# A nanobody against a bacterial response regulator

The starting design was a nanobody (VHH) that sat across the helices and neighboring strands of a bacterial two-component system response regulator. All structures and outcomes described here were computed, with each design judged at its predicted interface, and none was measured.

Target sequence: MITAKILIVEDEPAIADNLAALLTAKGHKAATCCEGAEGVERARKENFDLILLDVMLPRMSGFDVCKMLRSDPKTTKIKIIMVTGLGRMGDVEEAFRAGADDYLIKPFDSARLFKKIEKVLATP

Starting nanobody: EVQLVESGGGLVQAGESLRLSCAASGSMSGVFAMGWYRQPPGKQREGVAAILRLNNIAYAESVKGRFAISKANAKNTVYLQMNSLRPEDTAVYYCKVSTRDVDYWGQGTQVTVSS

Backbone model:
């Protein structure tokens, strides 16, 4: 069982708190932030293994956050799962073009979340 | 650079099946997606199905349950199995291979579904 330090970038507090609780119950360390710029700054300063990154964020899309993380040597290797409300082929394709390792379509249950996390963390 | 060769199109009757193939050659470095787009007569090109990193698969809503995309691991070849075809599936079908910087497109293969 891989345990990890995970950053949740999500602007709705109820969603972020629920995700943090699920991750903590599974043995991970979870942190939250509500804005993309803060997420980038924290990823540069702290040691995260994985970021759960919502696409819909104020001022800056999750796609832009992902691109910024990939362009910086300090953060380019952090695993990123993009979280999206729509499963349209174009949105999913844009997530991977931005550099995401995987995506997760809302709504999702905890089994789907953990399956994605385990798969991504196991990939070199 | 990637070169793409599509095959398998043709004329079929509604309810029948077709299987499209797309063979990719050249450098596959940086490829994150292989998939299919289509352009119906008089309409804009639209996405159909794609295989992405970690074998994630995405489908257009209009083809879910009828079309299946798959990949031959050793041959850089992607397939589109098209079942229960309808006249509205009539289009030129294009293979696409994507990197973060560049999309590569095939020449297209015609699929015509008569009622």
């Amino acid at each position: 069982m891989i345990t990890a330090k995970i950053l949740i970038v999500e602007d709705e507090p109820a969603i972020a708190d629920n995700l943090a609780a699920l991750l903590t119950a599974k043995g991970h360390k979870a942190a939250t932030c509500c804005e993309g710029a803060e997420g980038v700054e924290r990823a540069r300063k702290e040691n995260f293994d994985l970021i759960l990154l919502d696409v819909m964020l104020p001022r800056m899309s999750g796609f832009d956050v992902c691109k910024m993380l990939r362009s910086d040597p300090k953060t380019t290797k952090i695993k990123i799962i993009m979280v999206t409300g729509l499963g349209r082929m174009g949105d999913v394709e844009e997530a991977f073009r931005a550099g995401a390792d995987d995506y997760l379509i809302k709504p999702f249950d905890s089994a789907r979340l953990f399956k994605k996390i385990e798969k991504v963390l196991a990939t070199p | 650079e990637v070169q793409l060769v599509e095959s398998g199109g043709g004329l079929v009757q509604a309810g029948e099946s077709l299987r499209l193939s797309c063979a990719a050659s050249g450098s596959m470095s940086g490829v994150f997606a292989m998939g299919w787009y289509r352009q119906p007569p008089g309409k804009q090109r639209e996405g159909v199905a794609a295989i992405l990193r970690l074998n994630n698969i995405a489908y257009a809503e209009s083809v879910k349950g009828r079309f299946a995309i798959s990949k031959a691991n050793a041959k850089n070849t992607v397939y589109l199995q098209m079942n229960s075809l309808r006249p509205e599936d009539t289009a030129v079908y294009y293979c696409k291979v994507s990197t973060r910087d560049v999309d590569y497109w095939g020449q297209g293969t015609q699929v015509t579904v008569s009622s």

Residues are numbered sequentially along each chain, without an antibody numbering scheme.

Much of the contact centered on a target helix bearing Met89, Val92, Glu93, Phe96 and Arg97. The binder's Phe32 in CDR1 and Leu52 in CDR2 lay against this helix, while its framework Tyr37 touched Met89 and hydrogen-bonded to Glu93. From CDR3, binder Lys96 formed a salt bridge with target Glu93, and binder Asp103 formed one with target Arg97. The rest of CDR2 extended toward the target's Asp101, Asp102, Tyr103, Lys116 and Lys119.

Each candidate was made from, and compared with, the best design up to that point, called the parent.

## Polar contacts from CDR2 and CDR3

The first edit was R53K, in CDR2. Binder Arg53 had rested on target Phe96, hydrogen-bonded to the backbone of Ala100 and formed a salt bridge with Asp101. Predicted affinity increased, and this candidate became the parent. Lysine kept all of these interactions, and binder Arg100 gained a contact with target Arg70. The slimmer cationic group may have fitted the site more easily, although the nearly identical contacts offered little explanation.

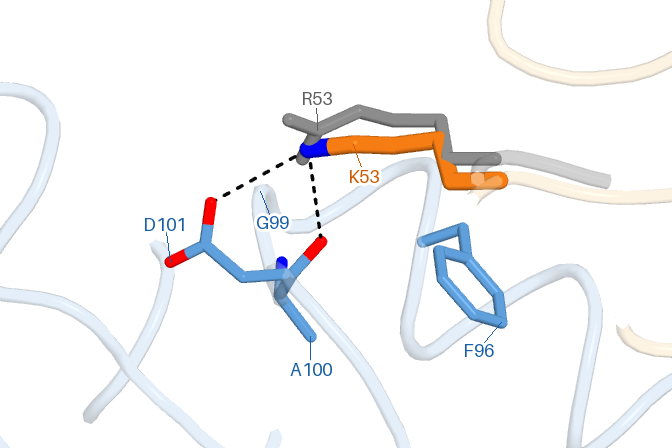
The R53K edit beside target Phe96, Ala100 and Asp101, with the old side chain in gray, the new one in orange and target residues in blue. These views use one predicted model apiece and draw its polar contacts as dashes; the text goes by what most predictions agree on, which may be fewer bonds.

R100T changed a CDR3 arginine that lay against the target's Arg70, Arg97 and Gly99 and hydrogen-bonded to the backbone of Arg97 and Ala98. The candidate ranked lower and was set aside. Threonine only grazed target Arg97. It was probably too short to reach the backbone carbonyls, which commonly accept hydrogen bonds from arginine at the end of a helix.

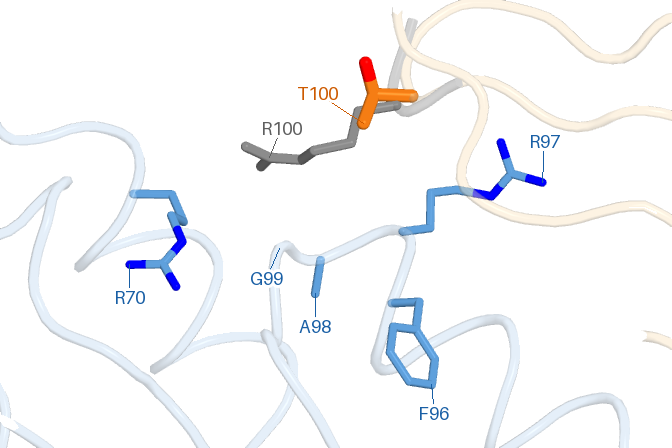
The R100T edit with target Arg70, Arg97, Ala98 and Gly99.

Back in CDR2, N56Y replaced an asparagine that touched target Phe96 and hydrogen-bonded to Asp102 and Lys116. Computed binding went down sharply, and the parent was kept. The complex could not be modelled with confidence, so no new contacts could be assigned. In this parent, the ring may have found nothing to compensate for the asparagine's hydrogen bonds.

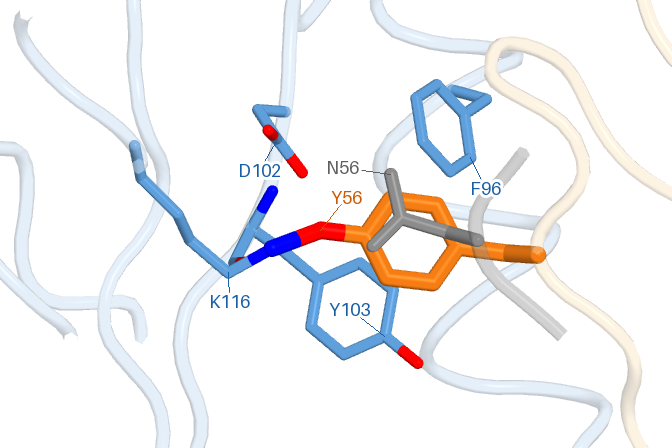
The N56Y edit with target Phe96, Asp102, Tyr103 and Lys116.

The candidate N56Y/R100I combined that edit with an isoleucine in CDR3. It removed both the asparagine bonded to target Asp102 and Lys116 and the arginine bonded to the target backbone. The pair was computed to be strongly unfavorable and was discarded. Again the binder had no reliable placement. Since N56Y alone had done the same, little could be learned about isoleucine.

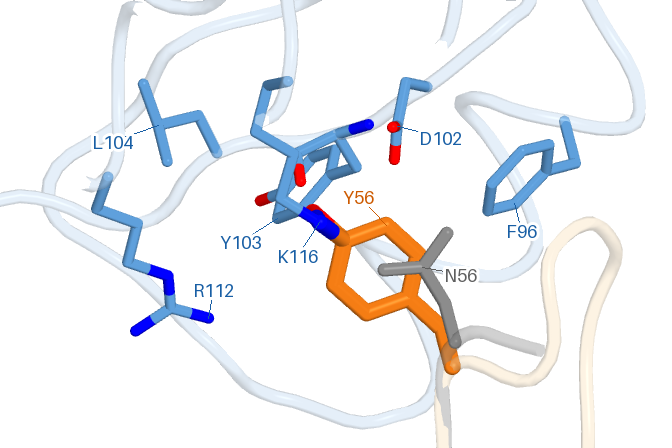
The N56Y edit of N56Y/R100I, with target residues including Phe96, Asp102, Tyr103 and Lys116.

## CDR1 and CDR3 along the Phe96 helix

F32W enlarged the CDR1 ring that lay against target Phe96 and Arg97. Predicted binding was greatly reduced, and the edit was not kept. Tryptophan retained both neighbors and added target Glu93, but contacts disappeared elsewhere: binder Leu52 left Val92, Leu54 left Asp102, and Arg100 left Arg70. With these surrounding side chains, the larger ring may have shifted the binder on the helix.

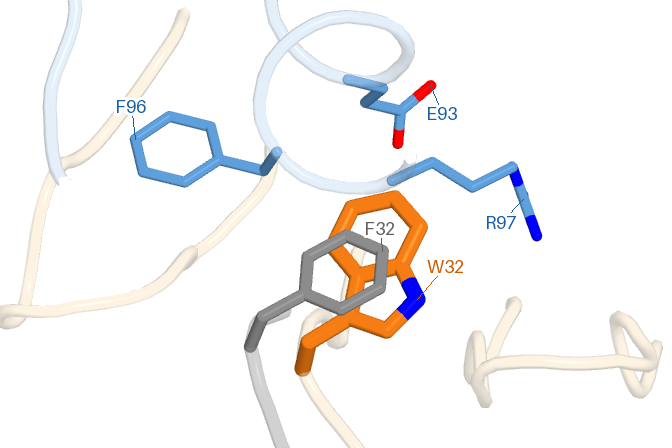
The F32W edit with target Glu93, Phe96 and Arg97.

R100V placed valine where the binder's arginine had reached target Arg70 and the backbone of Arg97 and Ala98. Predicted affinity decreased, so arginine stayed. Like threonine, valine merely brushed target Arg97. The similar behavior of a polar and a nonpolar replacement suggested that both lacked the reach and hydrogen-bonding tip of arginine.

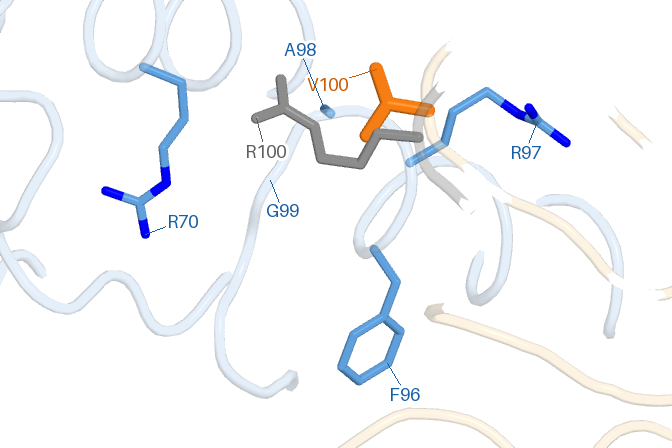
The R100V edit with target Arg70, Arg97, Ala98 and Gly99.

F32L exchanged the ring beside target Phe96 and Arg97 for a smaller aliphatic side chain. This candidate ranked far lower and was dropped. Its docking was too uncertain to interpret. Hydrophobicity alone may have been insufficient here, since a flat aromatic face can lie against both a phenylalanine and an arginine in a way that leucine cannot.

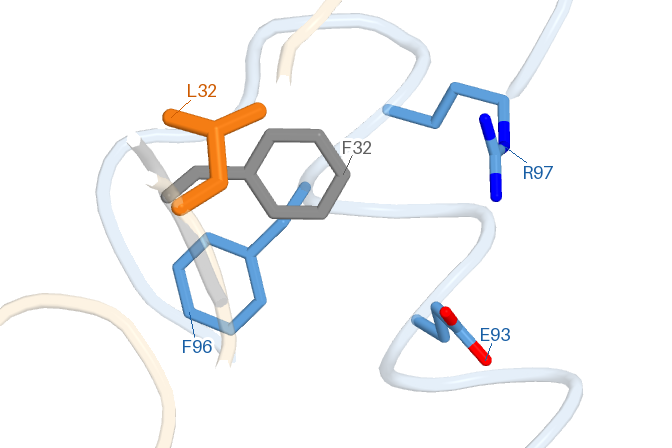
The F32L edit with target Glu93, Phe96 and Arg97.

At the adjacent CDR1 position, A33L lengthened an alanine that had no consistent contact with the target. Computed binding went up, and the edit joined R53K in the parent. Leucine reached target Glu93, although binder Leu52 lost its contact with Val92. The longer side chain probably filled vacant space beside the glutamate, whose methylene groups offer a nonpolar surface despite its charged tip.

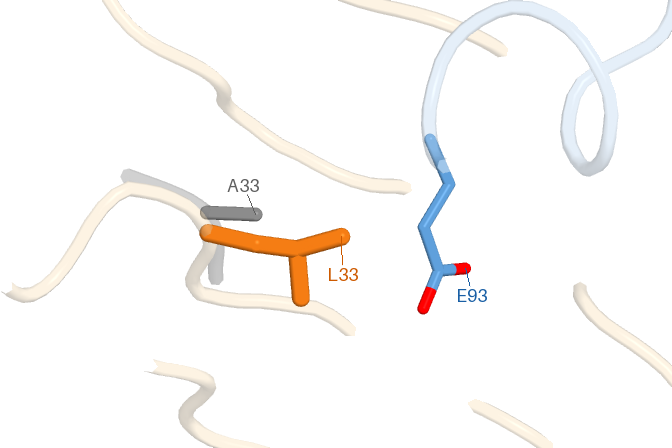
The A33L edit beside target Glu93.

## Hydrophobic side chains around Val92 and Phe96

I57L altered a CDR2 residue that also lacked any steady target contact. Predicted binding was essentially unchanged, and the parent remained as it was. Leucine made only glancing contact with target Tyr103, and binder Asp103 no longer sat close to the like charge of target Glu93. The position seemed too peripheral for a swap between isomers to matter.

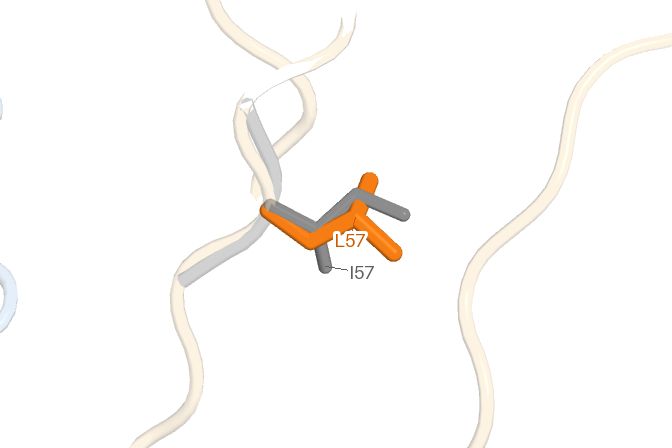
The I57L edit, with no target residue near enough to be drawn.

F32W/L52F enlarged two binder side chains together. In the parent, Phe32 touched target Phe96 and Arg97, while Leu52 touched only Phe96. Predicted binding was improved, and both edits were carried forward. Trp32 spanned target Glu93, Phe96 and Arg97, Phe52 covered Val92, Glu93 and Phe96, and binder Ala58 gained Val92. Meanwhile CDR3 loosened: Thr99 lost its backbone hydrogen bond to target Arg97, and Arg100 no longer lay against Arg70 or Arg97.

The two rings plausibly formed a continuous surface over the helix, outweighing those losses. F32W had fared badly before, so its effect evidently depended on its neighbors. However, A33L had arrived in the meantime and L52F was never tested alone, so neither edit of the pair could be given the credit.

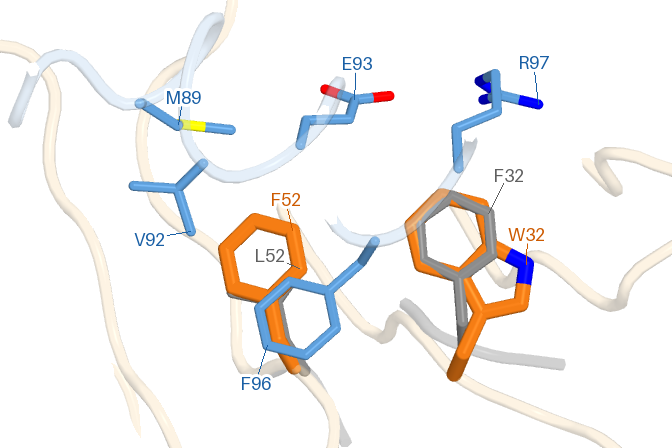
The F32W/L52F edits with target Met89, Val92, Glu93, Phe96 and Arg97.

F52N put a small polar amide in place of the ring covering target Val92, Glu93 and Phe96. The edit was computed to be highly unfavorable, and phenylalanine was retained. No dependable binding arrangement emerged. Asparagine would probably have left this largely nonpolar patch poorly covered.

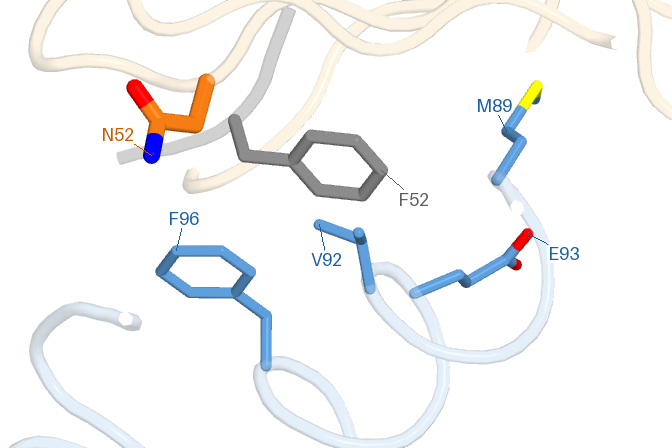
The F52N variant laid onto the parent's pose, with target Met89, Val92, Glu93 and Phe96.

## CDR2 beside Lys119 and Val120

L54I moved the branch point of a binder leucine that nestled against target Asp102, Lys119 and Val120. Predicted affinity decreased steeply, and the candidate was rejected. Isoleucine still touched Asp102 and Lys119, and its backbone hydrogen-bonded to Lys119, but it missed Val120. Branching closer to the backbone may have spoiled the fit, though the modest change in contacts hardly accounted for so large an effect.

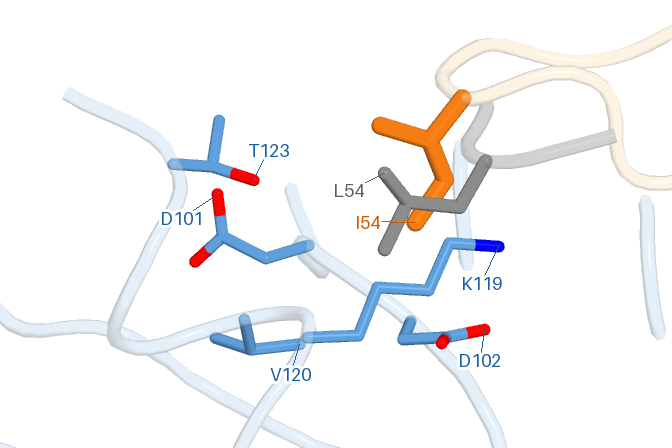
The L54I edit with target residues including Asp102, Lys119 and Val120.

L54F offered an aromatic ring to the same site among target Asp102, Lys119 and Val120. The candidate ranked lower, leaving leucine in place. Phenylalanine kept those contacts and extended to target Asp101 and Thr123. Touching more residues was therefore no guarantee of a better design. The ring may have crowded the site or shielded the aspartates from water, and both edits pointed to a preference for leucine's shape.

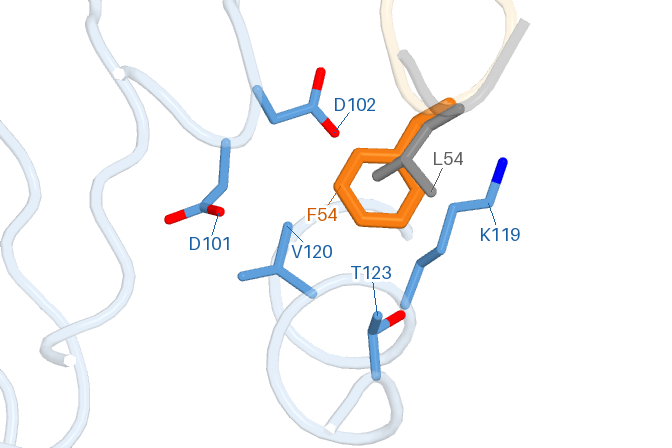
The L54F edit with target Asp101, Asp102, Lys119, Val120 and Thr123.

## Between the helix and Tyr103

F52M/N56D replaced both the binder ring over target Val92, Glu93 and Phe96 and the asparagine that touched Phe96 and hydrogen-bonded to Asp102 and Lys116. Computed binding fell markedly, and neither edit was kept. The model gave no trustworthy position for the binder. Methionine lacked the flat face of phenylalanine, and aspartate could have been repelled by target Asp102, but the two effects could not be separated.

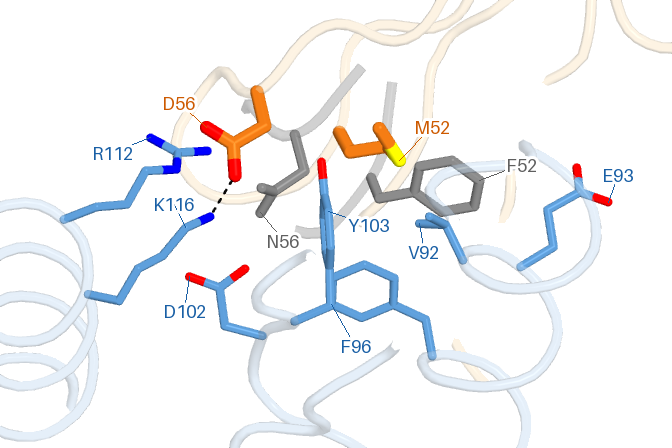
The F52M/N56D edits with target residues including Val92, Glu93, Phe96, Asp102 and Lys116.

N56Y was then made in the current parent, where binder Asn56 still touched target Phe96 and hydrogen-bonded to Asp102 and Lys116. Predicted affinity increased, and the candidate became the new parent. Tyrosine gave up those hydrogen bonds and settled against target Val92, Phe96 and Tyr103.

The same edit had been strongly unfavorable before the binder acquired Trp32, Leu33 and Phe52. Those residues may have seated it so that the tyrosine could extend an aromatic cluster around target Phe96, making the polar contacts dispensable. Which of them mattered was not established.

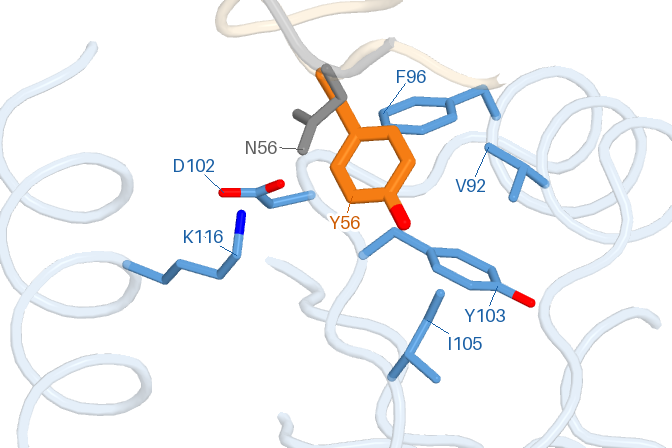
The N56Y edit with target residues including Val92, Phe96, Asp102, Tyr103 and Lys116.

## CDR3 beside Arg97

S98R introduced a long, positive side chain where the binder's serine made only faint contact with target Arg97. Predicted binding was reduced, and serine was kept. The new arginine lay close to Arg97, and the salt bridge from binder Asp103 to that residue was lost. Repulsion between like charges, along with the broken ion pair, was the likely cause.

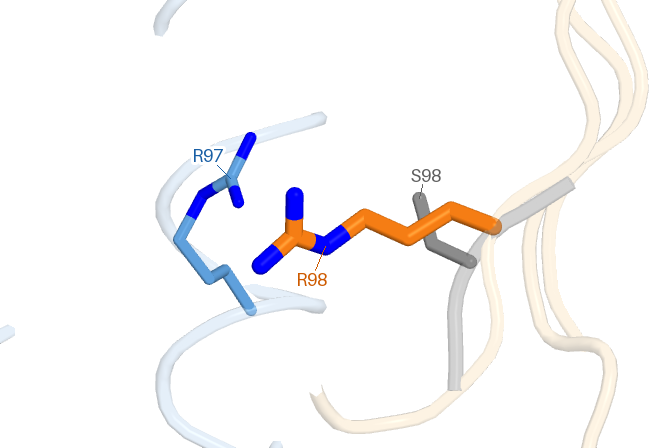
The S98R edit beside target Arg97.

## What the target wants from a binder

The best design overall carried F32W/A33L/L52F/R53K/N56Y. It ranked far higher than the starting nanobody, and its interface was predicted with confidence.

Final nanobody: EVQLVESGGGLVQAGESLRLSCAASGSMSGVWLMGWYRQPPGKQREGVAAIFKLNYIAYAESVKGRFAISKANAKNTVYLQMNSLRPEDTAVYYCKVSTRDVDYWGQGTQVTVSS

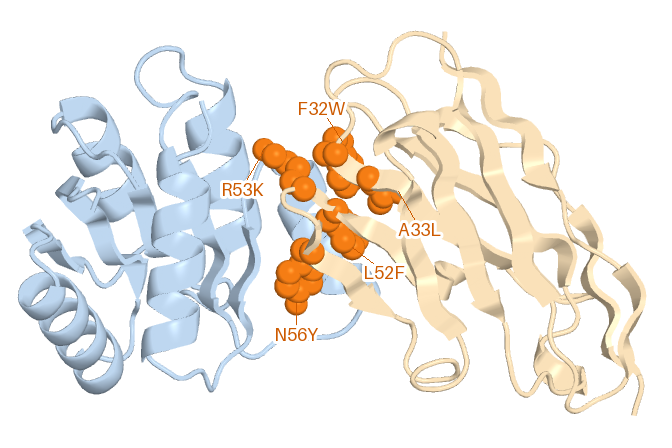
The whole final complex, with the target in pale blue, the binder in pale orange and the side chains that differ from the start as orange spheres.

The predictions favored aromatic side chains at binder positions 32, 52 and 56, gathered around target Phe96 and reaching Val92, Glu93, Arg97 and Tyr103. Leucine at binder position 33 added contact with Glu93. These choices depended on context, as Trp32 and Tyr56 appeared in higher-ranking designs only once Leu33 and Phe52 were present too.

Around this core, the models favored lysine at binder position 53, paired with target Asp101, and leucine at 54, fitted against Lys119 and Val120. Binder Tyr37 and Lys96 continued to engage target Glu93, and binder Asp103 paired with Arg97, although none of these was varied. Arginine at binder position 100 was preferred while it reached the target, but it was not among the final contacts.

The predictions argued against leucine at binder position 32, a small polar residue at 52, a β-branched or aromatic replacement at 54, and an added positive charge at 98, next to target Arg97.